The surface that this nanobody covers on its target, a DUF1330 domain-containing protein, spans helices, strands and neighboring loops. It mixes aliphatic and aromatic side chains with glutamines and acidic residues. Every structure and binding outcome described here is a prediction from modeled complexes, and none has been measured.

Target sequence: MTQTNAIILSFDADKAEEFERLFEKEVLPLWRRFKAEGKFVSASLTPVQDGNQGKRGVRDYILHVEVPSMSEHEAFDTNPDFTRFLPKAQEMQVAEPLVFLGQTLFQV

Starting nanobody: QWQLVESGGGLVQAGGSLRLSCTASGFAILFYTMGWYRQTAGNEREWVALITFGGKTKYADSVKGRFTISRDNAKNTVYLQMNSLKPEDTAVYYCTAVRKPYFYRKREEYWGQGTPVTVSS

The predicted pose of the binder on its target:
């Protein structure tokens, strides 16, 4: 049974493009590698364009990662490329993330 | 409300065995590194064992080879199997759950209220 990580990230709108460039440079290659090695089922980062939780001056993102097991989850979390990236991104966050974790019940 | 509740403590003869259980409510242990600490009267809490959310285990030297930590995520429970018990294992045993999710700056940490273990000679 796969495991879903769904995270809502909130960034300063003025720094959203900087965050996106940083993510593309430092995380996307790692995501591609994990996917190619079968360690990710899927991964995506999506800017929120509509919803009922928006705030002025804040850009929200949906981060969604599905992994085959908790072992692959731990492998990504402890990877040096991710741990090096993380503090840089956190400097641009305006709030703690909303974190939703669960075992995937249905998938097609 | 979140909580950790230990059970399985008691009195046992030296050389005997006990299995401690720790059941969580209010959160799923699947996403946490689970651990055991112990404390004797007048001393600081001593780390005993941990099991990561990915399943890796570590033990204090004083218990290695005698104690085994395991987790049953479906029952939301972590166990400490204690074999070949010695009088120096006498302590109150505490269960812990720790994590730091992606992009979180805060460490989440929960402690149980403890279960006493007495090993008589």
């Amino acid at each position: 049974m796969t495991q879903t990580n769904a995270i809502i990230l909130s960034f300063d709108a003025d720094k959203a493009e900087e965050f996106e460039r940083l993510f593309e440079k430092e995380v996307l290659p790692l995501w591609r590698r994990f996917k190619a090695e079968g360690k990710f089922v899927s991964a995506s980062l999506t800017p929120v364009q509509d919803g009922n939780q928006g705030k002025r001056g804040v850009r929200d993102y949906i981060l969604h990662v599905e992994v085959p097991s908790m072992s692959e989850h731990e492998a990504f979390d402890t990877n040096p490329d991710f741990t090096r990236f993380l503090p840089k991104a956190q400097e641009m966050q305006v709030a703690e993330p909303l974190v939703f974790l669960g075992q995937t019940l249905f998938q097609v | 409300q979140w909580q950790l509740v230990e059970s399985g403590g008691g009195l046992v003869q030296a050389g005997g065995s006990l299995r401690l259980s720790c059941t969580a409510s209010g959160f799923a242990i699947l996403f946490y590194t689970m651990g055991w600490y112990r404390q004797t009267a007048g001393n600081e809490r001593e780390w005993v064992a941990l099991i990561t959310f990915g399943g890796k285990t570590k033990y204090a030297d004083s218990v290695k080879g005698r104690f085994t930590i395991s987790r049953d995520n479906a029952k939301n429970t972590v166990y400490l199997q204690m074999n070949s018990l010695k009088p120096e294992d006498t302590a109150v045993y505490y269960c812990t759950a720790v994590r730091k999710p992606y992009f979180y700056r805060k460490r989440e940490e929960y402690w149980g209220q403890g279960t006493p273990v007495t090993v008589s000679s």

Numbering is sequential along each chain and follows no antibody scheme. All mutations are in the binder, and each mutant is compared with the parent sequence, meaning the best design so far.

What does Leu30Met/Arg107Pro do?

Result: The mutant ranks better and becomes the parent sequence. In CDR1, Met30 rests against target Met70 and Gln103, as leucine does, so a flexible nonpolar chain fits here. Position 107, in CDR3, has no lasting contact with the target as either residue. The contacts do not explain the gain or show which mutation supplies it.

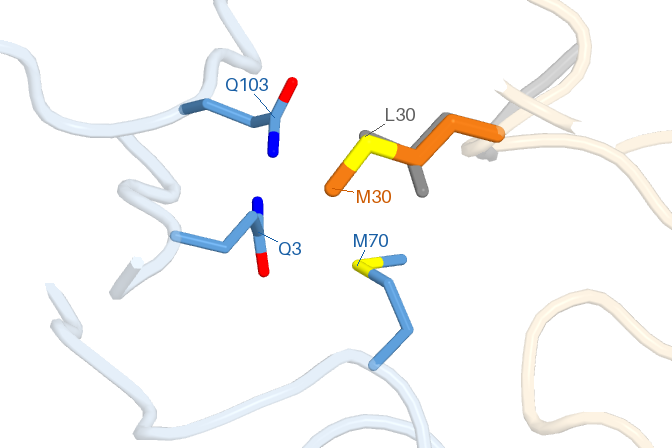
Leu30Met beside target Gln3, Met70 and Gln103, with the old side chain gray, the new one orange and target residues blue. Dashes in these pictures mark polar contacts in a single prediction; the text follows the consensus of the predictions, so the two can differ.

How does Phe31Trp/Tyr104Leu fare?

Result: It comes out far behind in the prediction and is dropped. In the parent sequence, Phe31 of CDR1 lies against target Gln3, Met70, Leu101 and Gly102, while Tyr104 of CDR3 covers target Pro97 and Val99 and hydrogen-bonds through its backbone to Gln90. The mutant cannot be placed reliably. Tryptophan may be too bulky, but the two mutations are not tested separately.

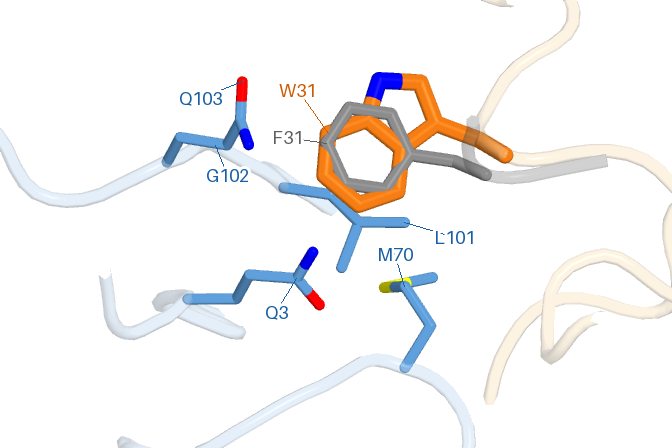
Phe31Trp with target Gln3, Met70, Leu101, Gly102 and Gln103.

What follows from Lys56Glu, a charge reversal in CDR2?

Result: The ranking is about the same, and Lys56 stays. Lysine only grazes target Glu74, and glutamate puts a like charge near it. Binder Phe103 also loses its backbone hydrogen bond to target Gln90. Position 56 seems peripheral enough for its charge to matter little.

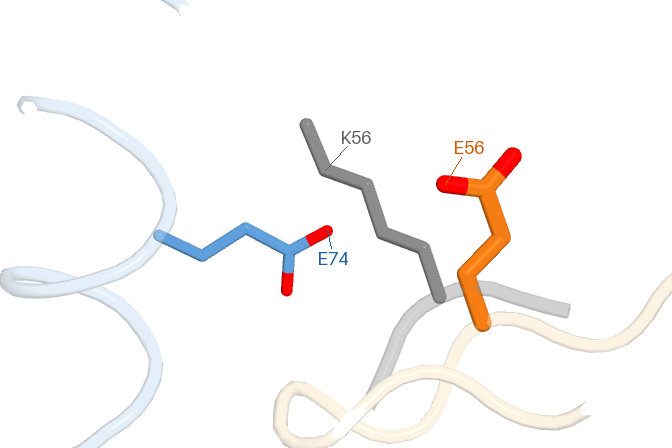
Lys56Glu near target Glu74.

Where does Phe31Ile/Phe53Arg rank?

Result: Far lower, so neither mutation is kept. In the parent sequence, Phe53 of CDR2 leans on the target's helical Met70, His73 and Glu74, and binder Phe31 shares Met70 with it. With both rings replaced, the model finds no dependable binding position. A smaller branched chain and a charged one probably cover this patch poorly, though their shares in the loss are unknown.

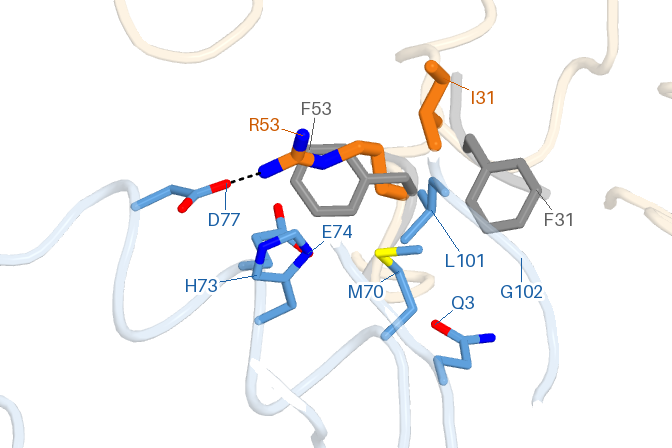
Phe31Ile/Phe53Arg with target residues including Met70, His73, Glu74 and Leu101.

What is the effect of Tyr102Asn/Tyr104Phe in CDR3?

Result: The pair is computed to be unfavorable and is set aside. Tyr102 sits among target Ile7, Leu63, His73, Phe76 and Phe82 and hydrogen-bonds to Asp77, whereas asparagine makes only glancing contacts. Phe104 keeps target Pro97 but loses Val99 and the backbone bond to Gln90. Binder Arg105 also loses its bond to the backbone of target Gln93. A small polar amide may suit the largely nonpolar site around position 102 poorly, but either mutation could contribute.

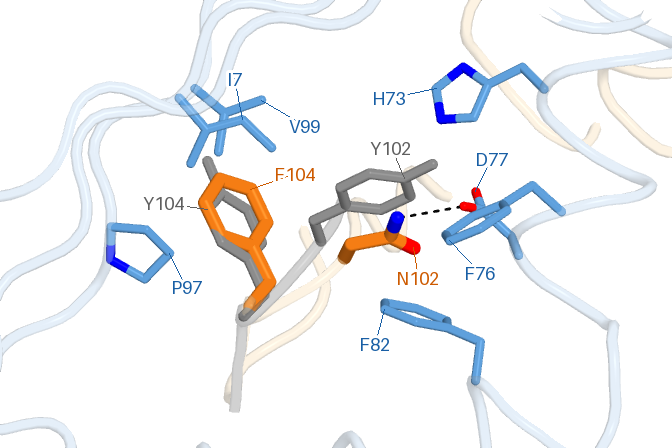
Tyr102Asn/Tyr104Phe with target residues including Ile7, Asp77, Phe82, Pro97 and Val99.

How does Gly54Glu/Arg105Ile compare?

Result: By the model, this mutant is far less likely to bind, and the parent sequence stands. The backbone of Gly54, in CDR2, hydrogen-bonds to target Glu74. Arg105, in CDR3, bonds to the backbone of target Gln90 and Gln93, and through its own backbone to Glu96. No trustworthy arrangement emerges for the mutant. Glutamate plausibly crowds and repels target Glu74, while isoleucine's side chain cannot donate hydrogen bonds.

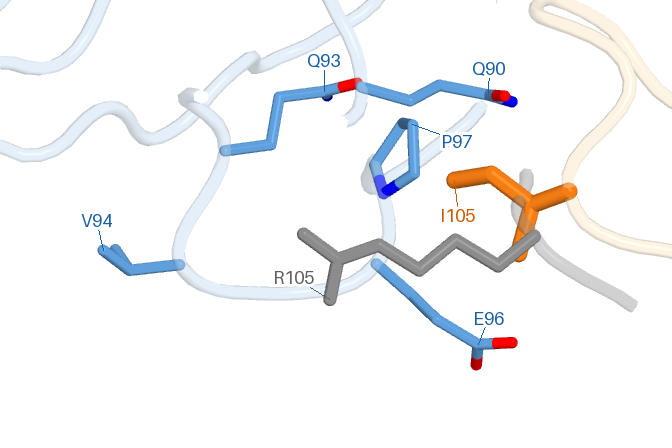
Arg105Ile with target Gln90, Gln93, Val94, Glu96 and Pro97.

What happens with Tyr102Pro?

Result: It comes out ahead in the prediction and is carried forward. Proline gives up the hydrogen bond to target Asp77 and much of tyrosine's reach, settling against target Asp77, Phe82 and Leu86. Binder Lys106 gains a backbone hydrogen bond to target Glu96, while binder Phe103 loses its bond to target Gln90. A large ring is evidently unnecessary here. Proline may compensate by stiffening CDR3 while offering a nonpolar surface, which asparagine would not do.

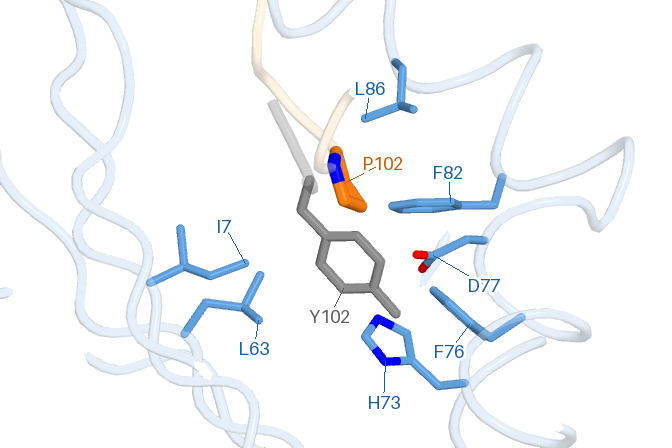
Tyr102Pro with target residues including His73, Asp77, Phe82 and Leu86.

How does the model judge Phe103Leu/Arg105Ile?

Result: The mutant ranks far worse and is discarded. Phe103, in CDR3, fills a mostly hydrophobic pocket of target Leu9, Leu63, Phe85, Leu86, Ala89, Gln93 and Pro97. Of these, leucine reaches only Leu9, Leu86 and Gln93. Ile105 retains the backbone bond to target Glu96 but lacks arginine's bonds to Gln90 and Gln93. Both an underfilled pocket and the missing hydrogen bonds could account for the fall.

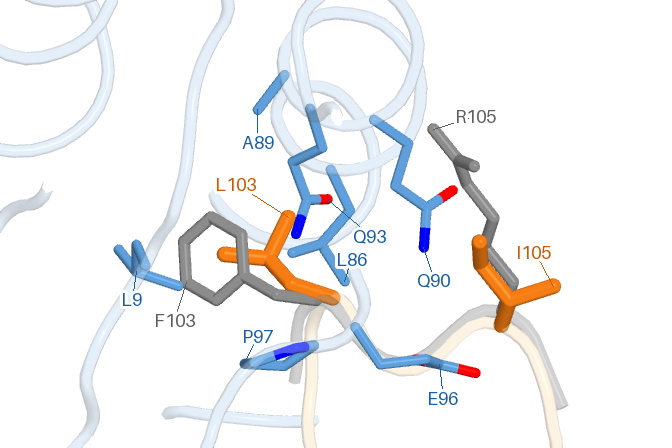
Phe103Leu/Arg105Ile with target residues including Leu9, Leu86, Gln90, Gln93 and Glu96.

What does Met30Asp/Phe31Ala do in CDR1?

Result: It is computed to be strongly unfavorable and is not kept. Together, Met30 and Phe31 cover target Gln3, Met70 and the strand from Leu101 to Gln103. The mutant's placement is too uncertain to read contacts from. Adding a charge and removing a ring probably strips CDR1 of the nonpolar surface this patch favors.

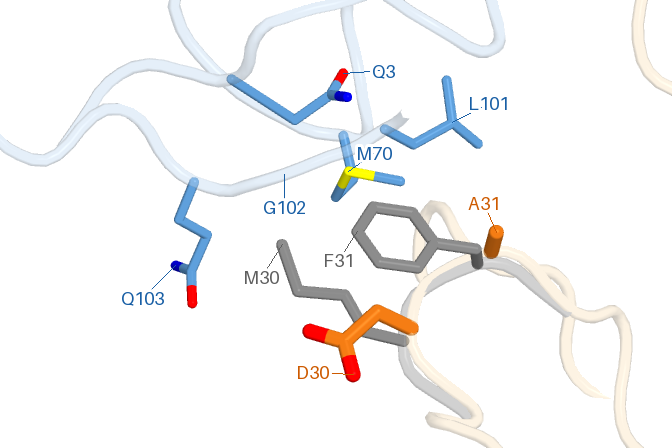
Met30Asp/Phe31Ala laid onto the parent's pose, with target Gln3, Met70, Leu101, Gly102 and Gln103.

Where does Gly55Asp, in CDR2, place the design?

Result: It ranks higher, and Asp55 joins the parent sequence. Both glycine and aspartate merely brush target Glu74, so the contacts leave the gain unexplained. An effect on the CDR2 turn is possible, since aspartate is often comfortable in turns.

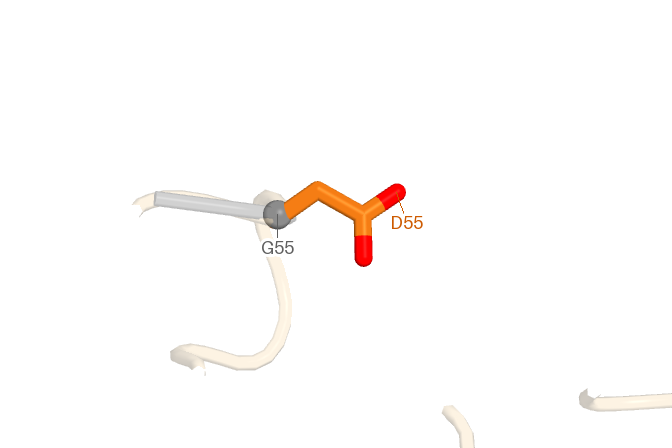
Gly55Asp, with no target residue close enough to be drawn.

How does Phe53Val/Arg105Lys fare?

Result: This pair comes out behind in the prediction and is dropped. Val53 still meets target Met70 and Glu74 but misses His73. Lys105 lies against target Gln90 and keeps the backbone bond to Glu96, but loses the bond to Gln93. Binder Phe103 gains target Ala89, while binder Met30, Phe31 and Pro102 lose target Met70, Gln3 and Leu86, respectively. Preserving hydrophobicity and charge seems insufficient when the side chains change shape.

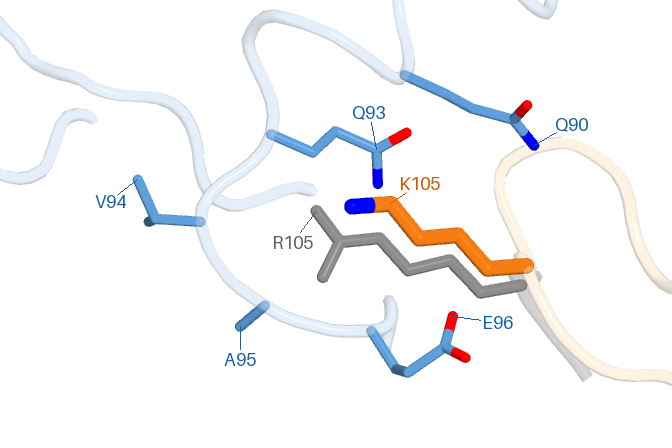
Arg105Lys with target Gln90, Gln93, Val94, Ala95 and Glu96.

What is the effect of Gly54His?

Result: The model makes binding far less likely, so Gly54 stays. Histidine presses against target Glu74 and hydrogen-bonds to it, replacing glycine's backbone bond. Meanwhile binder Thr52 loses its hydrogen bond to that glutamate, and binder Phe53 and Met30 part from target His73 and Met70, respectively. The added bulk appears to push CDR2 out of its close fit against the helix.

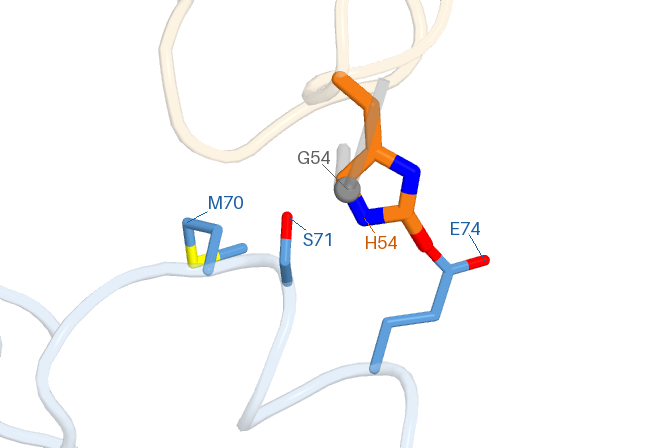
Gly54His with target Met70, Ser71 and Glu74.

What follows from Phe103Asn?

Result: The mutant ranks far lower, and Phe103 is retained. The ring occupies the pocket lined by target Leu9, Leu63, Phe85 and Leu86, and with asparagine there is no convincing docked arrangement. This single mutation isolates the importance of position 103, where a short polar side chain presumably cannot replace a buried hydrophobic ring.

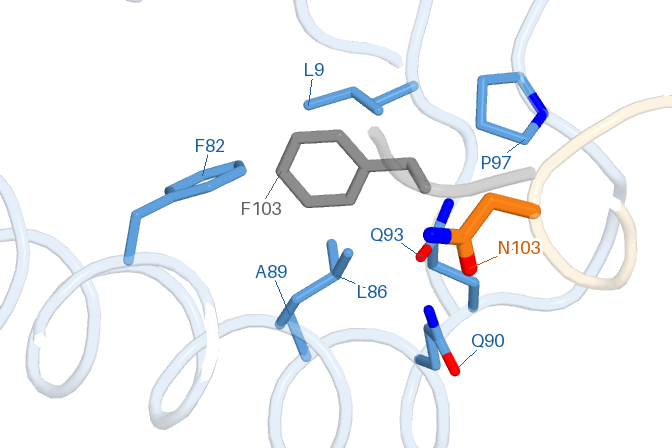
Phe103Asn with target residues including Leu9, Phe82, Leu86 and Pro97.

How does Pro101Glu/Tyr104Ala, in CDR3, compare?

Result: It is computed to be favorable, and both mutations are carried forward. Glu101 touches target Val99, as proline does. Ala104 keeps target Pro97 but gives up Val99 and the backbone bond to Gln90, which now bonds to the backbone of binder Pro102. Binder Arg99 gains target Leu101, and binder Met30 trades target Met70 for Gln3. Binder Phe31 loses target Gln3, and binder Arg105 loses its bond to target Gln93. The loops may settle into a better overall fit, though neither mutation can be credited alone.

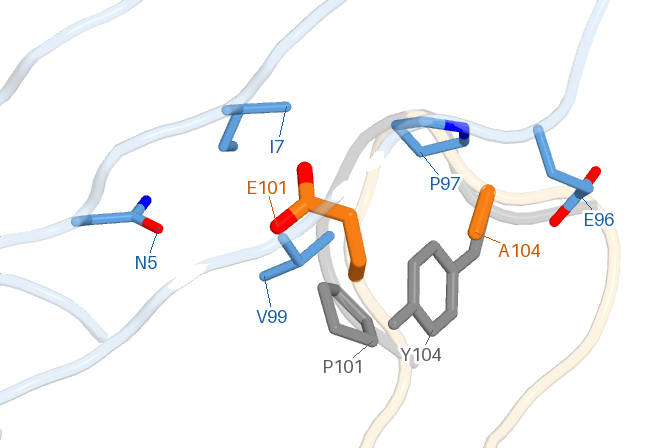
Pro101Glu/Tyr104Ala with target Asn5, Ile7, Glu96, Pro97 and Val99.

What happens with Lys56Tyr?

Result: It comes out roughly level in the prediction, and the parent sequence is unchanged. Tyrosine, like lysine, only skims target Glu74. Basic, acidic and aromatic residues all rank similarly here, as expected at the rim of an interface.

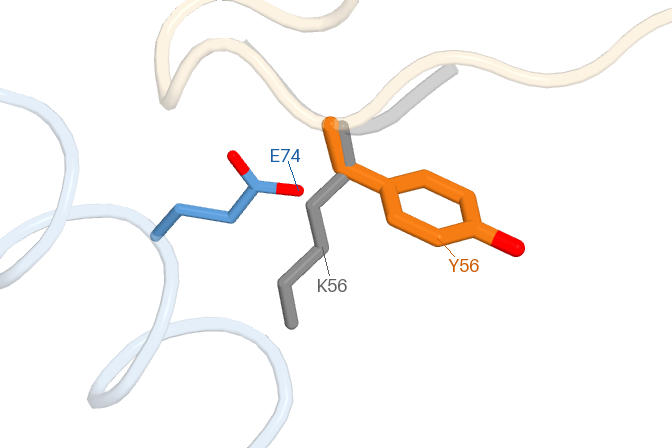
Lys56Tyr near target Glu74.

Where does Gly54Ala rank?

Result: It ranks worse and is not adopted. Glycine's backbone hydrogen-bonds to target Ser71 and Glu74, whereas alanine simply rests against Glu74. Binder Lys56 gains a salt bridge to that glutamate, and binder Met30 loses target Gln3. Even a methyl group seems to hinder the backbone's close approach, consistent with the larger penalty for histidine.

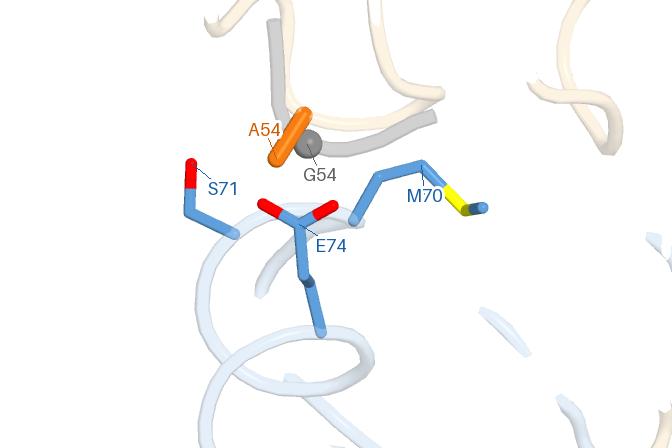
Gly54Ala with target Met70, Ser71 and Glu74.

The best design overall carries Leu30Met/Gly55Asp/Pro101Glu/Tyr102Pro/Tyr104Ala/Arg107Pro. It ranks far better than the starting nanobody, and its interface is predicted with confidence.

Final sequence: QWQLVESGGGLVQAGGSLRLSCTASGFAIMFYTMGWYRQTAGNEREWVALITFGDKTKYADSVKGRFTISRDNAKNTVYLQMNSLKPEDTAVYYCTAVRKEPFARKPEEYWGQGTPVTVSS

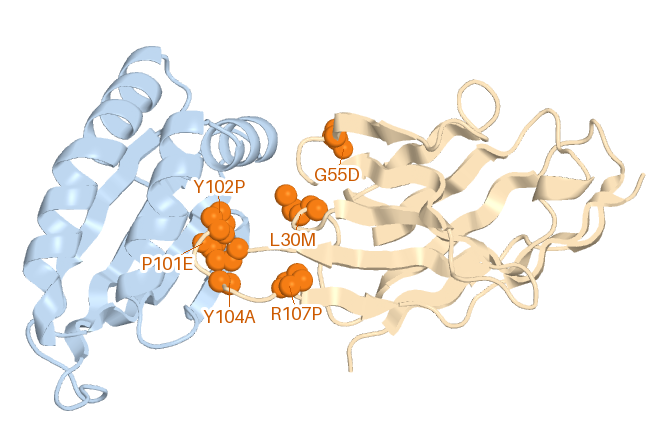
The whole final complex, with the target pale blue, the binder pale orange and the side chains that differ from the start as orange spheres.

Against this target, the predictions favor a CDR3 that sets Phe103 into the hydrophobic pocket around target Leu9, Leu63, Phe82, Phe85 and Leu86. Its neighbors can be compact: proline outranks tyrosine at binder position 102, and alanine serves at 104 when paired with Glu101. At binder position 105 they favor keeping arginine, which hydrogen-bonds to the target's backbone, although its replacements are tested only alongside other mutations.

In CDR2, they favor glycine at 54, whose backbone meets target Ser71 and Glu74 while binder Thr52 also bonds to that glutamate. Aspartate is preferred to glycine at binder position 55, and 56 tolerates varied chemistry. Around target Met70 and the adjacent strands, the favored binder has phenylalanines at 31 and 53 and a nonpolar residue such as methionine at 30, again on evidence from paired mutations.

The clearest things to avoid, by the model, are a side chain at binder position 54 and a small polar residue at 103. Replacing the rings at 31 or 53, shrinking the one at 103, or putting a charge at 30 also looks risky.